A leucine on a helix of the target, a nucleotidyltransferase domain-containing protein from Phycisphaerales, lay where two helices of a 75-residue minibinder came together. All structures and effects on binding described here came from computational prediction, not from laboratory measurement.

Target sequence: MGQRNNMLVINGVSFDLDAISSLCRRAGVVRAYLFGSILTDRFTPQSDVDILVETDADHRPGLLALGGLQMDLSELVGRTVHLSMLSGVPMEDRRRLLSGARVLDAA

Starting binder: NDPGYISPEEFEKFIEGIAKRLGMTPEELRAEMRANKITEQMLLDVIQEAKALGFSPEERVRYGIAMIRFVINNQ

The predicted pose of the binder on its target:
């Protein structure tokens, strides 16, 4: 009954920010963002949800944790989530990418 | 006594489980892994960690698939 307080809705998709924050924290992710078509009018019922994540440079999660996070987020969101690493984005592109992204922050 | 030990027979059953769930043969799965630079050692490391954490055989297959998809998404 109180779960709606920290819900973000974009293009008809609901994001439970508290649950997302908990999943990210358990996987070793320090911050997550929405990017890509979910933030545009090109998003469709068949579109995947693109989520970008930051990890601590000194405590990088392994493949089990990251694959698990992608799977858990997909189940939570009710759509296929494509999880991408900020560390995999060329340094010169990061500021531009993040300027268009929406942070998934639980307040 | 290594709680995460995966025998060659267990690993092959794990490959078979992934392939079945993805609708392909083990040979096709291995070819897809090679094409995406996913080594068998990467997969073995994931399943050993999962087993050591108490994951069931079915959970290991699910997480193996999740790892494969994550690596492909981040090519």
């Amino acid at each position: 009954m109180g779960q709606r307080n920290n819900m973000l809705v974009i293009n008809g998709v609901s994001f439970d920010l508290d649950a997302i924050s908990s999943l990210c924290r358990r996987a070793g992710v320090v911050r997550a963002y929405l990017f890509g078509s979910i933030l545009t009018d090109r998003f469709t019922p068949q579109s995947d949800v693109d989520i970008l994540v930051e990890t601590d440079a000194d405590h990088r999660p392994g493949l089990l944790a990251l694959g698990g996070l992608q799977m858990d987020l997909s189940e939570l969101v009710g759509r296929t989530v494509h999880l991408s690493m900020l560390s995999g984005v060329p340094m010169e592109d990061r500021r531009r990418l993040l300027s268009g992204a929406r942070v998934l922050d639980a307040a | 006594n290594d709680p995460g030990y995966i025998s060659p027979e267990e690993f092959e059953k794990f490959i078979e489980g992934i392939a079945k769930r993805l609708g392909m043969t083990p040979e096709e799965l291995r070819a897809e892994m090679r094409a995406n630079k996913i080594t068998e050692q990467m997969l073995l490391d994931v399943i050993q960690e999962a087993k050591a954490l108490g994951f069931s055989p079915e959970e290991r297959v699910r997480y193996g698939i999740a790892m494969i998809r994550f690596v492909i998404n981040n090519q």

That leucine, Leu63, and its neighbour Leu64 met the binder's third helix. The fourth helix ran across both, reaching target Met71 and Glu75 at one end and the strand from His82 to Met85 at the other.

## Mutant 1: V46A and Y63E

When V46A and Y63E were introduced, the predicted complex was far weaker. Binder Val46 had rested against target Leu63 and Leu64, and binder Tyr63 against Leu64, Gly68 and Met71. The mutant could not be placed reliably. Lost nonpolar bulk, a charge on a greasy surface, or both may have been responsible.

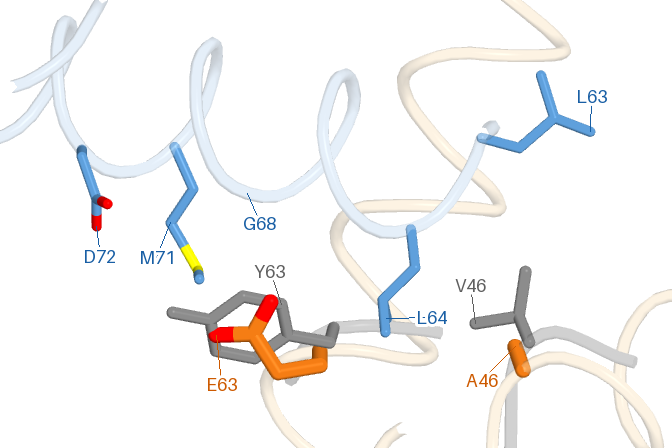
Y63E and V46A near target Leu63, Leu64, Gly68, Met71 and Asp72, with old side chains gray, new ones orange and target residues blue. Only one of the repeated predictions is pictured each time, with dashes for its possible hydrogen bonds; the description keeps to bonds found in a majority of the models.

## Mutant 2: E49M and V71D

Edited by E49M and V71D, the starting binder was expected to bind much less strongly. Its Glu49 had touched target Leu64, and its Val71 target Leu63. No dependable arrangement emerged. Aspartate beside leucine was plausibly costly, but neither replacement was tested alone.

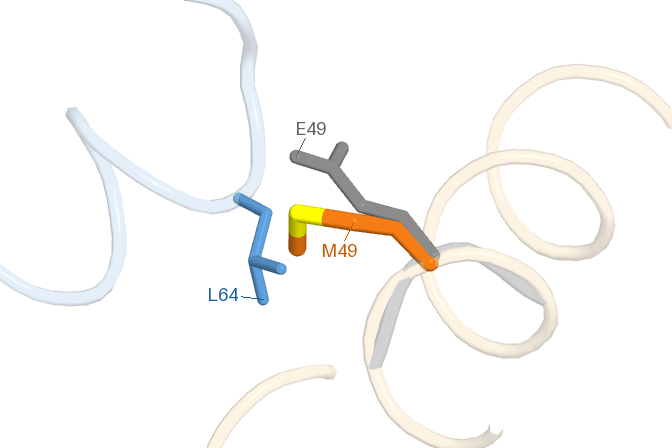
E49M beside target Leu64, laid onto the earlier design's pose.

## Mutant 3: N74Q

For N74Q, the direction of predicted binding was upward. Binder Asn74 had hydrogen-bonded to the backbone of target Leu83 and Met85, whereas glutamine kept only the Leu83 bond. Its longer reach perhaps let the amide meet the strand more comfortably. This became the best design so far.

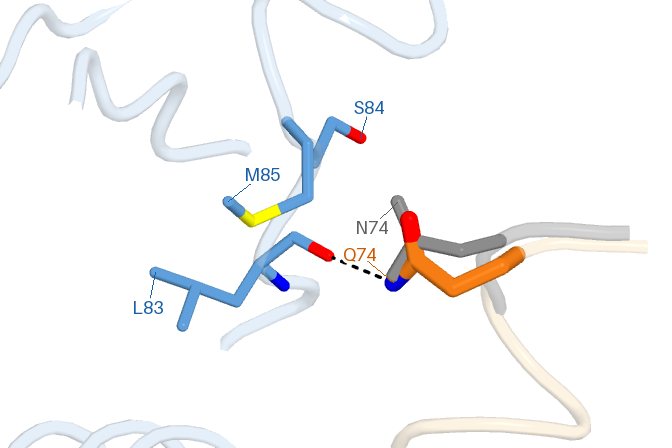
N74Q beside target Leu83, Ser84 and Met85.

## Mutant 4: E49V and A66Q

With E49V and A66Q added, the modelled complex was much weaker. Binder Glu49 had lain against target Leu64, and Ala66 against target Gly67 and Met71. The mutant's placement was uncertain. Glutamine may have crowded the closely approaching helices, although the valine could also have contributed.

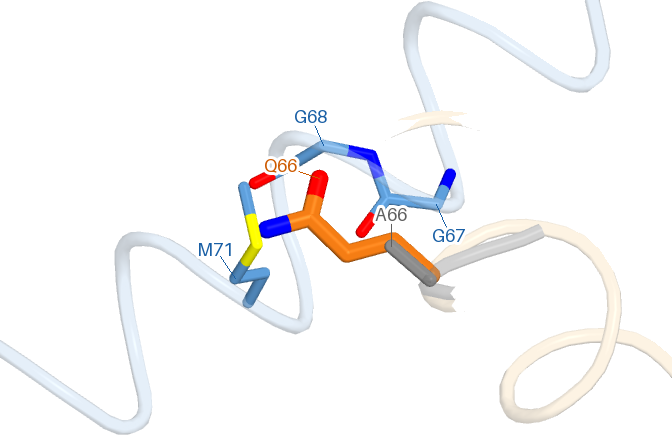
A66Q near target Gly67, Gly68 and Met71, laid onto the earlier design's pose.

## Mutant 5: R62A

Carrying R62A, the binder was predicted to hold the target far less strongly. Binder Arg62 had formed a salt bridge with target Glu75 at the start, but in the best design so far it only grazed Met71, as did alanine. These contacts did not explain the loss.

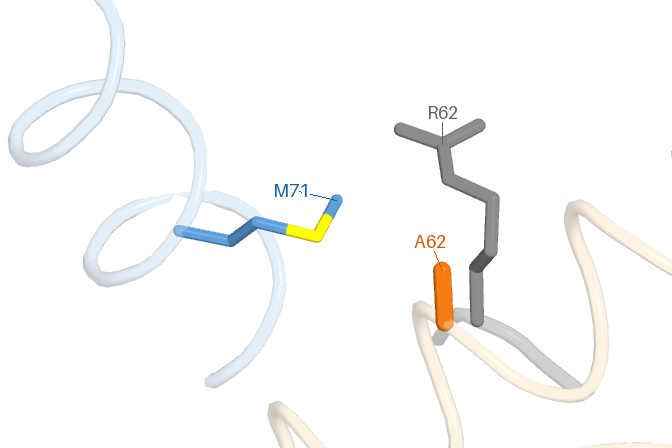
R62A beside target Met71.

## Mutant 6: F70H

F70H sent computed binding sharply downward. Binder Phe70 had nestled between the target's helix and strand, against Leu63, Leu66, Gly67, Gln70, Leu83 and Met85. Histidine yielded no trustworthy pose, probably because its smaller, polar ring suited this largely hydrophobic patch poorly.

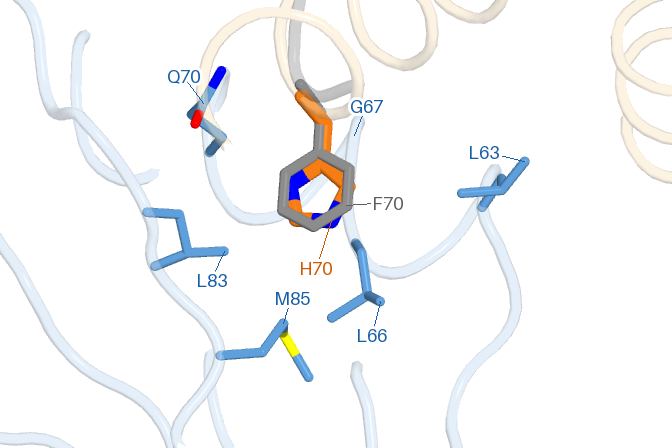
F70H among target Leu63, Leu66, Gly67, Gln70, Leu83 and Met85, laid onto the earlier design's pose.

## Mutant 7: R69K

When R69K was introduced, predicted binding was essentially no different. Arginine and lysine both merely brushed target Gln70, so the exchange preserved the positive charge and apparently disturbed little. It was not adopted at this step.

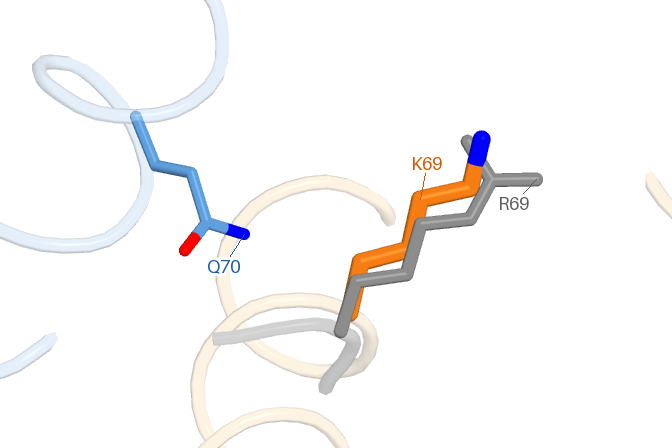
R69K beside target Gln70.

## Mutant 8: A66G

After A66G, the binder was expected to bind more strongly. Alanine had pressed against target Gly67 and Met71, which glycine scarcely touched. Binder Arg62 gained a salt bridge with target Asp72, and Ile65 met target Met71, while binder Met42 and Tyr63 lost contact with target Leu63 and Met71, respectively. Removing the methyl group seemingly let the helix settle differently. The replacement was carried forward with N74Q.

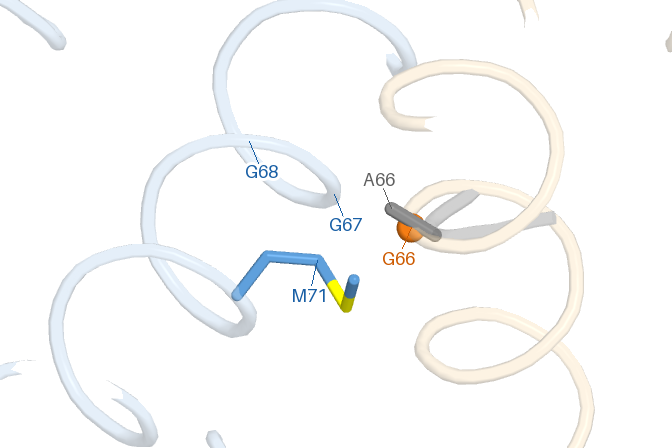
A66G opposite target Gly67, Gly68 and Met71.

## Mutant 9: K37G

K37G moved predicted binding in neither direction appreciably. This binder loop position made no lasting contact with the target as either lysine or glycine, which probably explained the indifference. Lysine was retained.

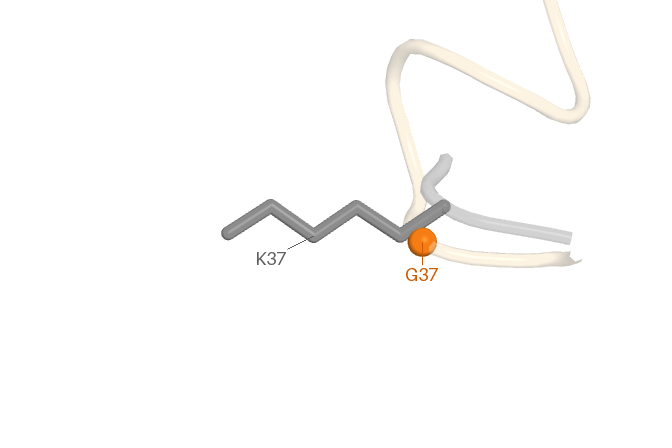
K37G, with no target residue near enough to be drawn.

## Mutant 10: E49Y and M67W

Once E49Y and M67W were introduced, the computed complex was far weaker. Binder Glu49 and Met67 had leaned on target Leu64 and Leu63, respectively, and the mutant found no convincing fit. Either large ring might have crowded the leucines.

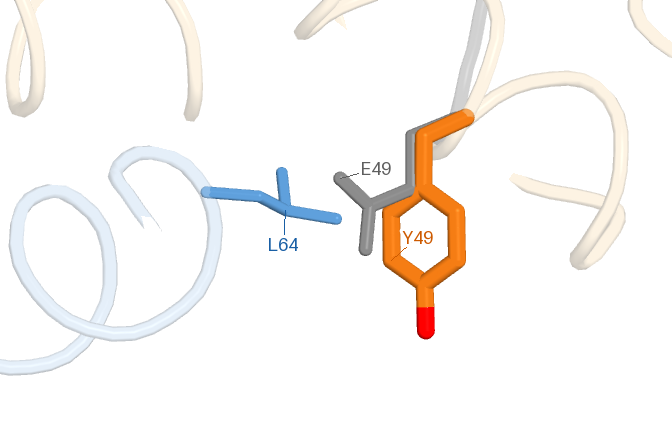
E49Y beside target Leu64, laid onto the earlier design's pose.

## Mutant 11: L53P and R62N

Edited by L53P and R62N, the binder was predicted to bind much less strongly. Its Leu53 had skimmed target Leu64, while Arg62 had lain on target Met71 and formed salt bridges with Asp72 and Glu75. The mutant's position was unresolved. Proline could have distorted the third helix, and asparagine lacked arginine's reach and charge.

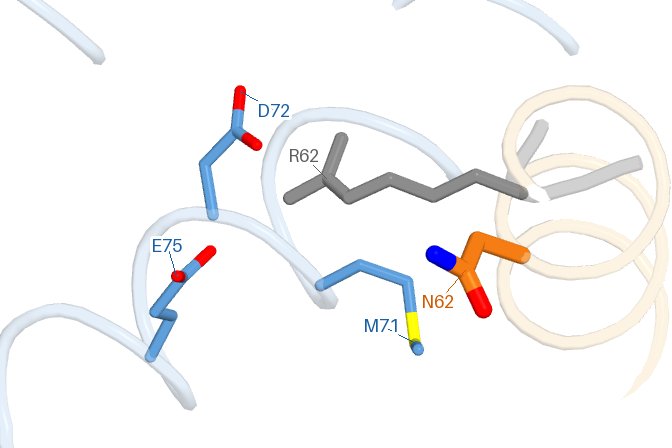
R62N near target Met71, Asp72 and Glu75.

## Mutant 12: Q74N

For the reversion Q74N, modelled binding went downward. Both amides hydrogen-bonded to the backbone of target Leu83, but binder Phe70 lost its contact with target Gln70. This again suggested that the longer side chain seated the helix better, and glutamine stayed.

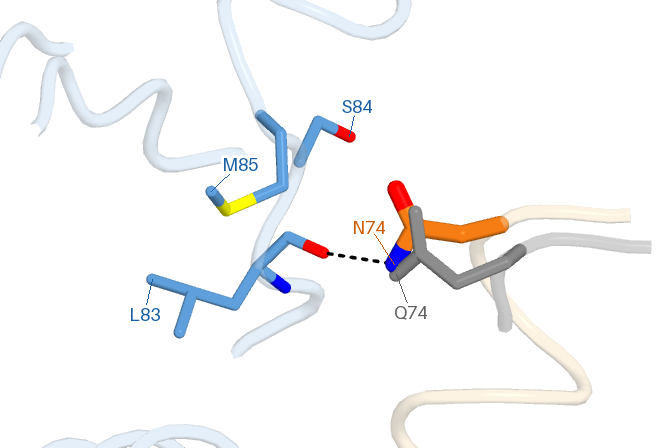
Q74N beside target Leu83, Ser84 and Met85.

## Mutant 13: F70L

With F70L in place, the predicted complex was much weaker. Leucine still reached target Leu66 and Leu83 but gave up Leu63, Gly67, Gln70 and Met85, and binder Val46 left target Leu63. New hydrogen bonds, from the binder's Gly66 backbone to target Gln70 and from Arg69 to the target's Val81 backbone, did not compensate. The patch seemed to need breadth as well as hydrophobicity.

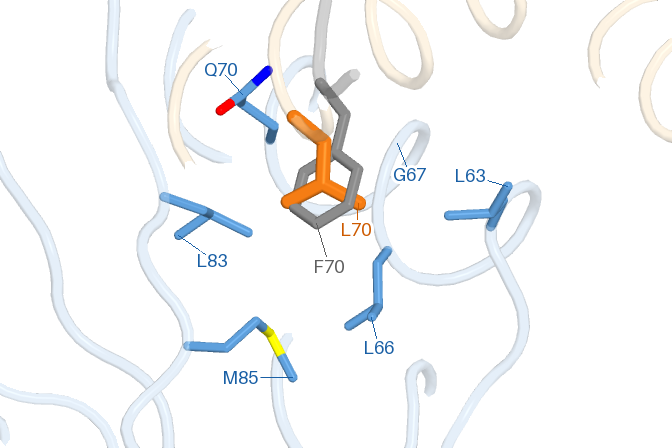
F70L among target Leu63, Leu66, Gly67, Gln70, Leu83 and Met85.

## Mutant 14: G66L

Given G66L, the binder was expected to bind far less strongly. Its Gly66 had sat lightly opposite target Gly67 and Met71, and leucine produced no reliable complex. Crowding was the likely cause, consistent with glycine outperforming alanine and with the loss in the mutant containing A66Q.

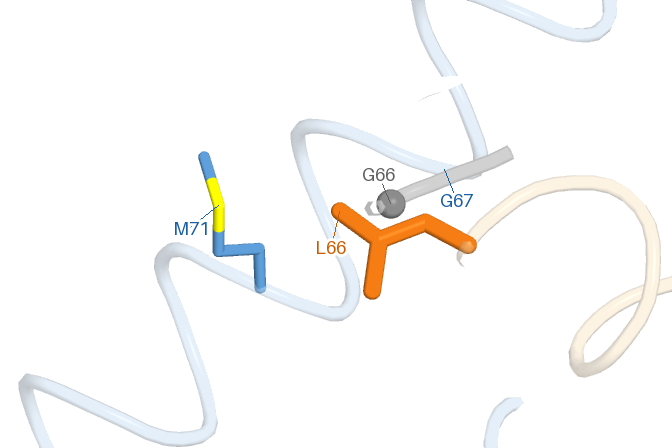
G66L opposite target Gly67 and Met71.

## Mutant 15: N73Y

N73Y left computed binding about level. Binder Asn73 had both touched and hydrogen-bonded to target His82, whereas tyrosine lay against His82 and Gln70 without that bond. Added packing may have offset the lost polar interaction. Asparagine was kept.

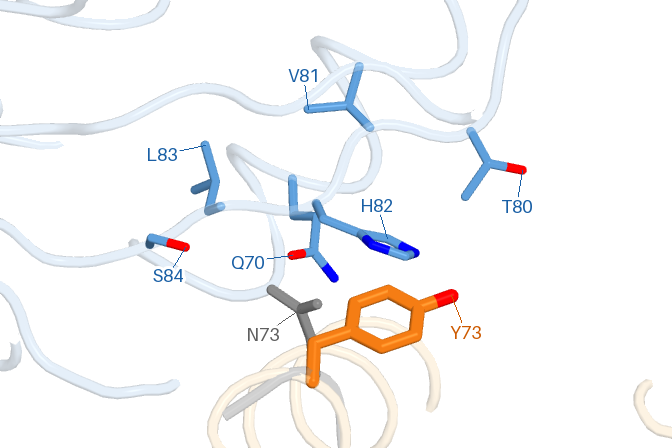
N73Y near target Gln70 and the stretch from Thr80 to Ser84, including His82.

## Mutant 16: Y63L and R69K

When Y63L and R69K were introduced, the predicted complex was tighter. Binder Tyr63 had contacted target Leu64 and Gly68, while leucine engaged Leu64 alone. Binder position 69 only grazed target Gln70 and Met71 before and after. Because R69K had been neutral in an earlier design, a neater fit between leucines was the likelier explanation, though Y63L was never tested alone. Both replacements were kept.

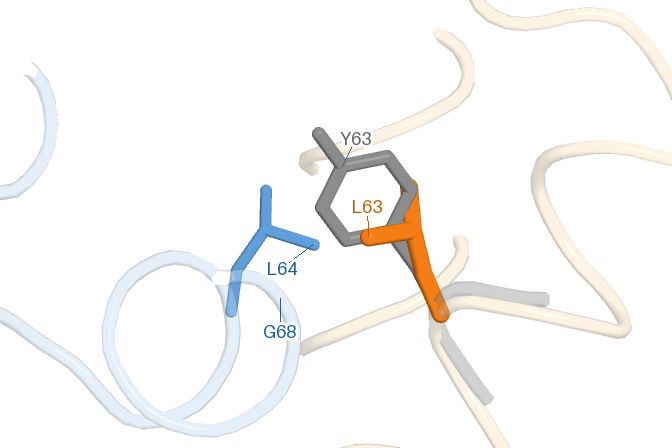
Y63L beside target Leu64 and Gly68.

## What the target favored

The best design overall combined Y63L, A66G, R69K and N74Q. Its interface was modelled with confidence, and its predicted binding was far better than that of the starting binder.

Final binder: NDPGYISPEEFEKFIEGIAKRLGMTPEELRAEMRANKITEQMLLDVIQEAKALGFSPEERVRLGIGMIKFVINQQ

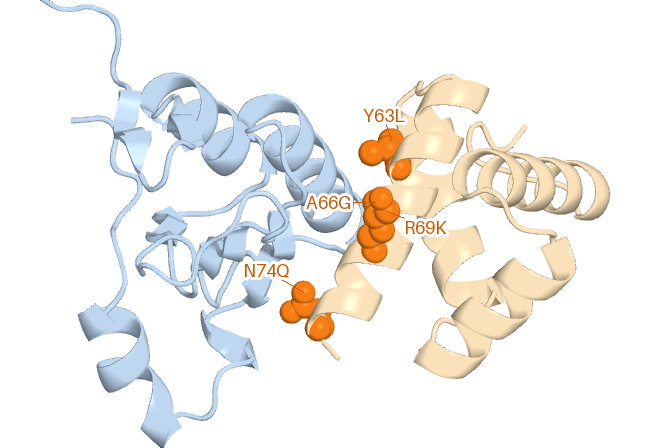
The final complex, with the target pale blue, the binder pale orange and side chains that differ from the start as orange spheres.

The predictions favored an interface carried mainly by the binder's fourth helix. Position 70 called for phenylalanine's broad, nonpolar ring between the target's helix and strand, and position 66 for glycine opposite target Gly67. Glutamine at 74 suited the backbone of target Leu83 better than asparagine did. Binder Val46, Ala50, Leu63, Met67 and Val71 gave the target's Leu63 and Leu64 a hydrophobic cover, while binder Ile65 and Arg62 met target Met71, the arginine also pairing with Asp72 and Glu75.

Binder positions 37, 69 and 73 tolerated the replacements tried. The predictions disfavored bulk at 66, a smaller or more polar side chain at 70, and removal of Arg62. Less certainly, since the evidence came from paired replacements, they also argued against introducing acidic groups or large rings against the target's leucine pair.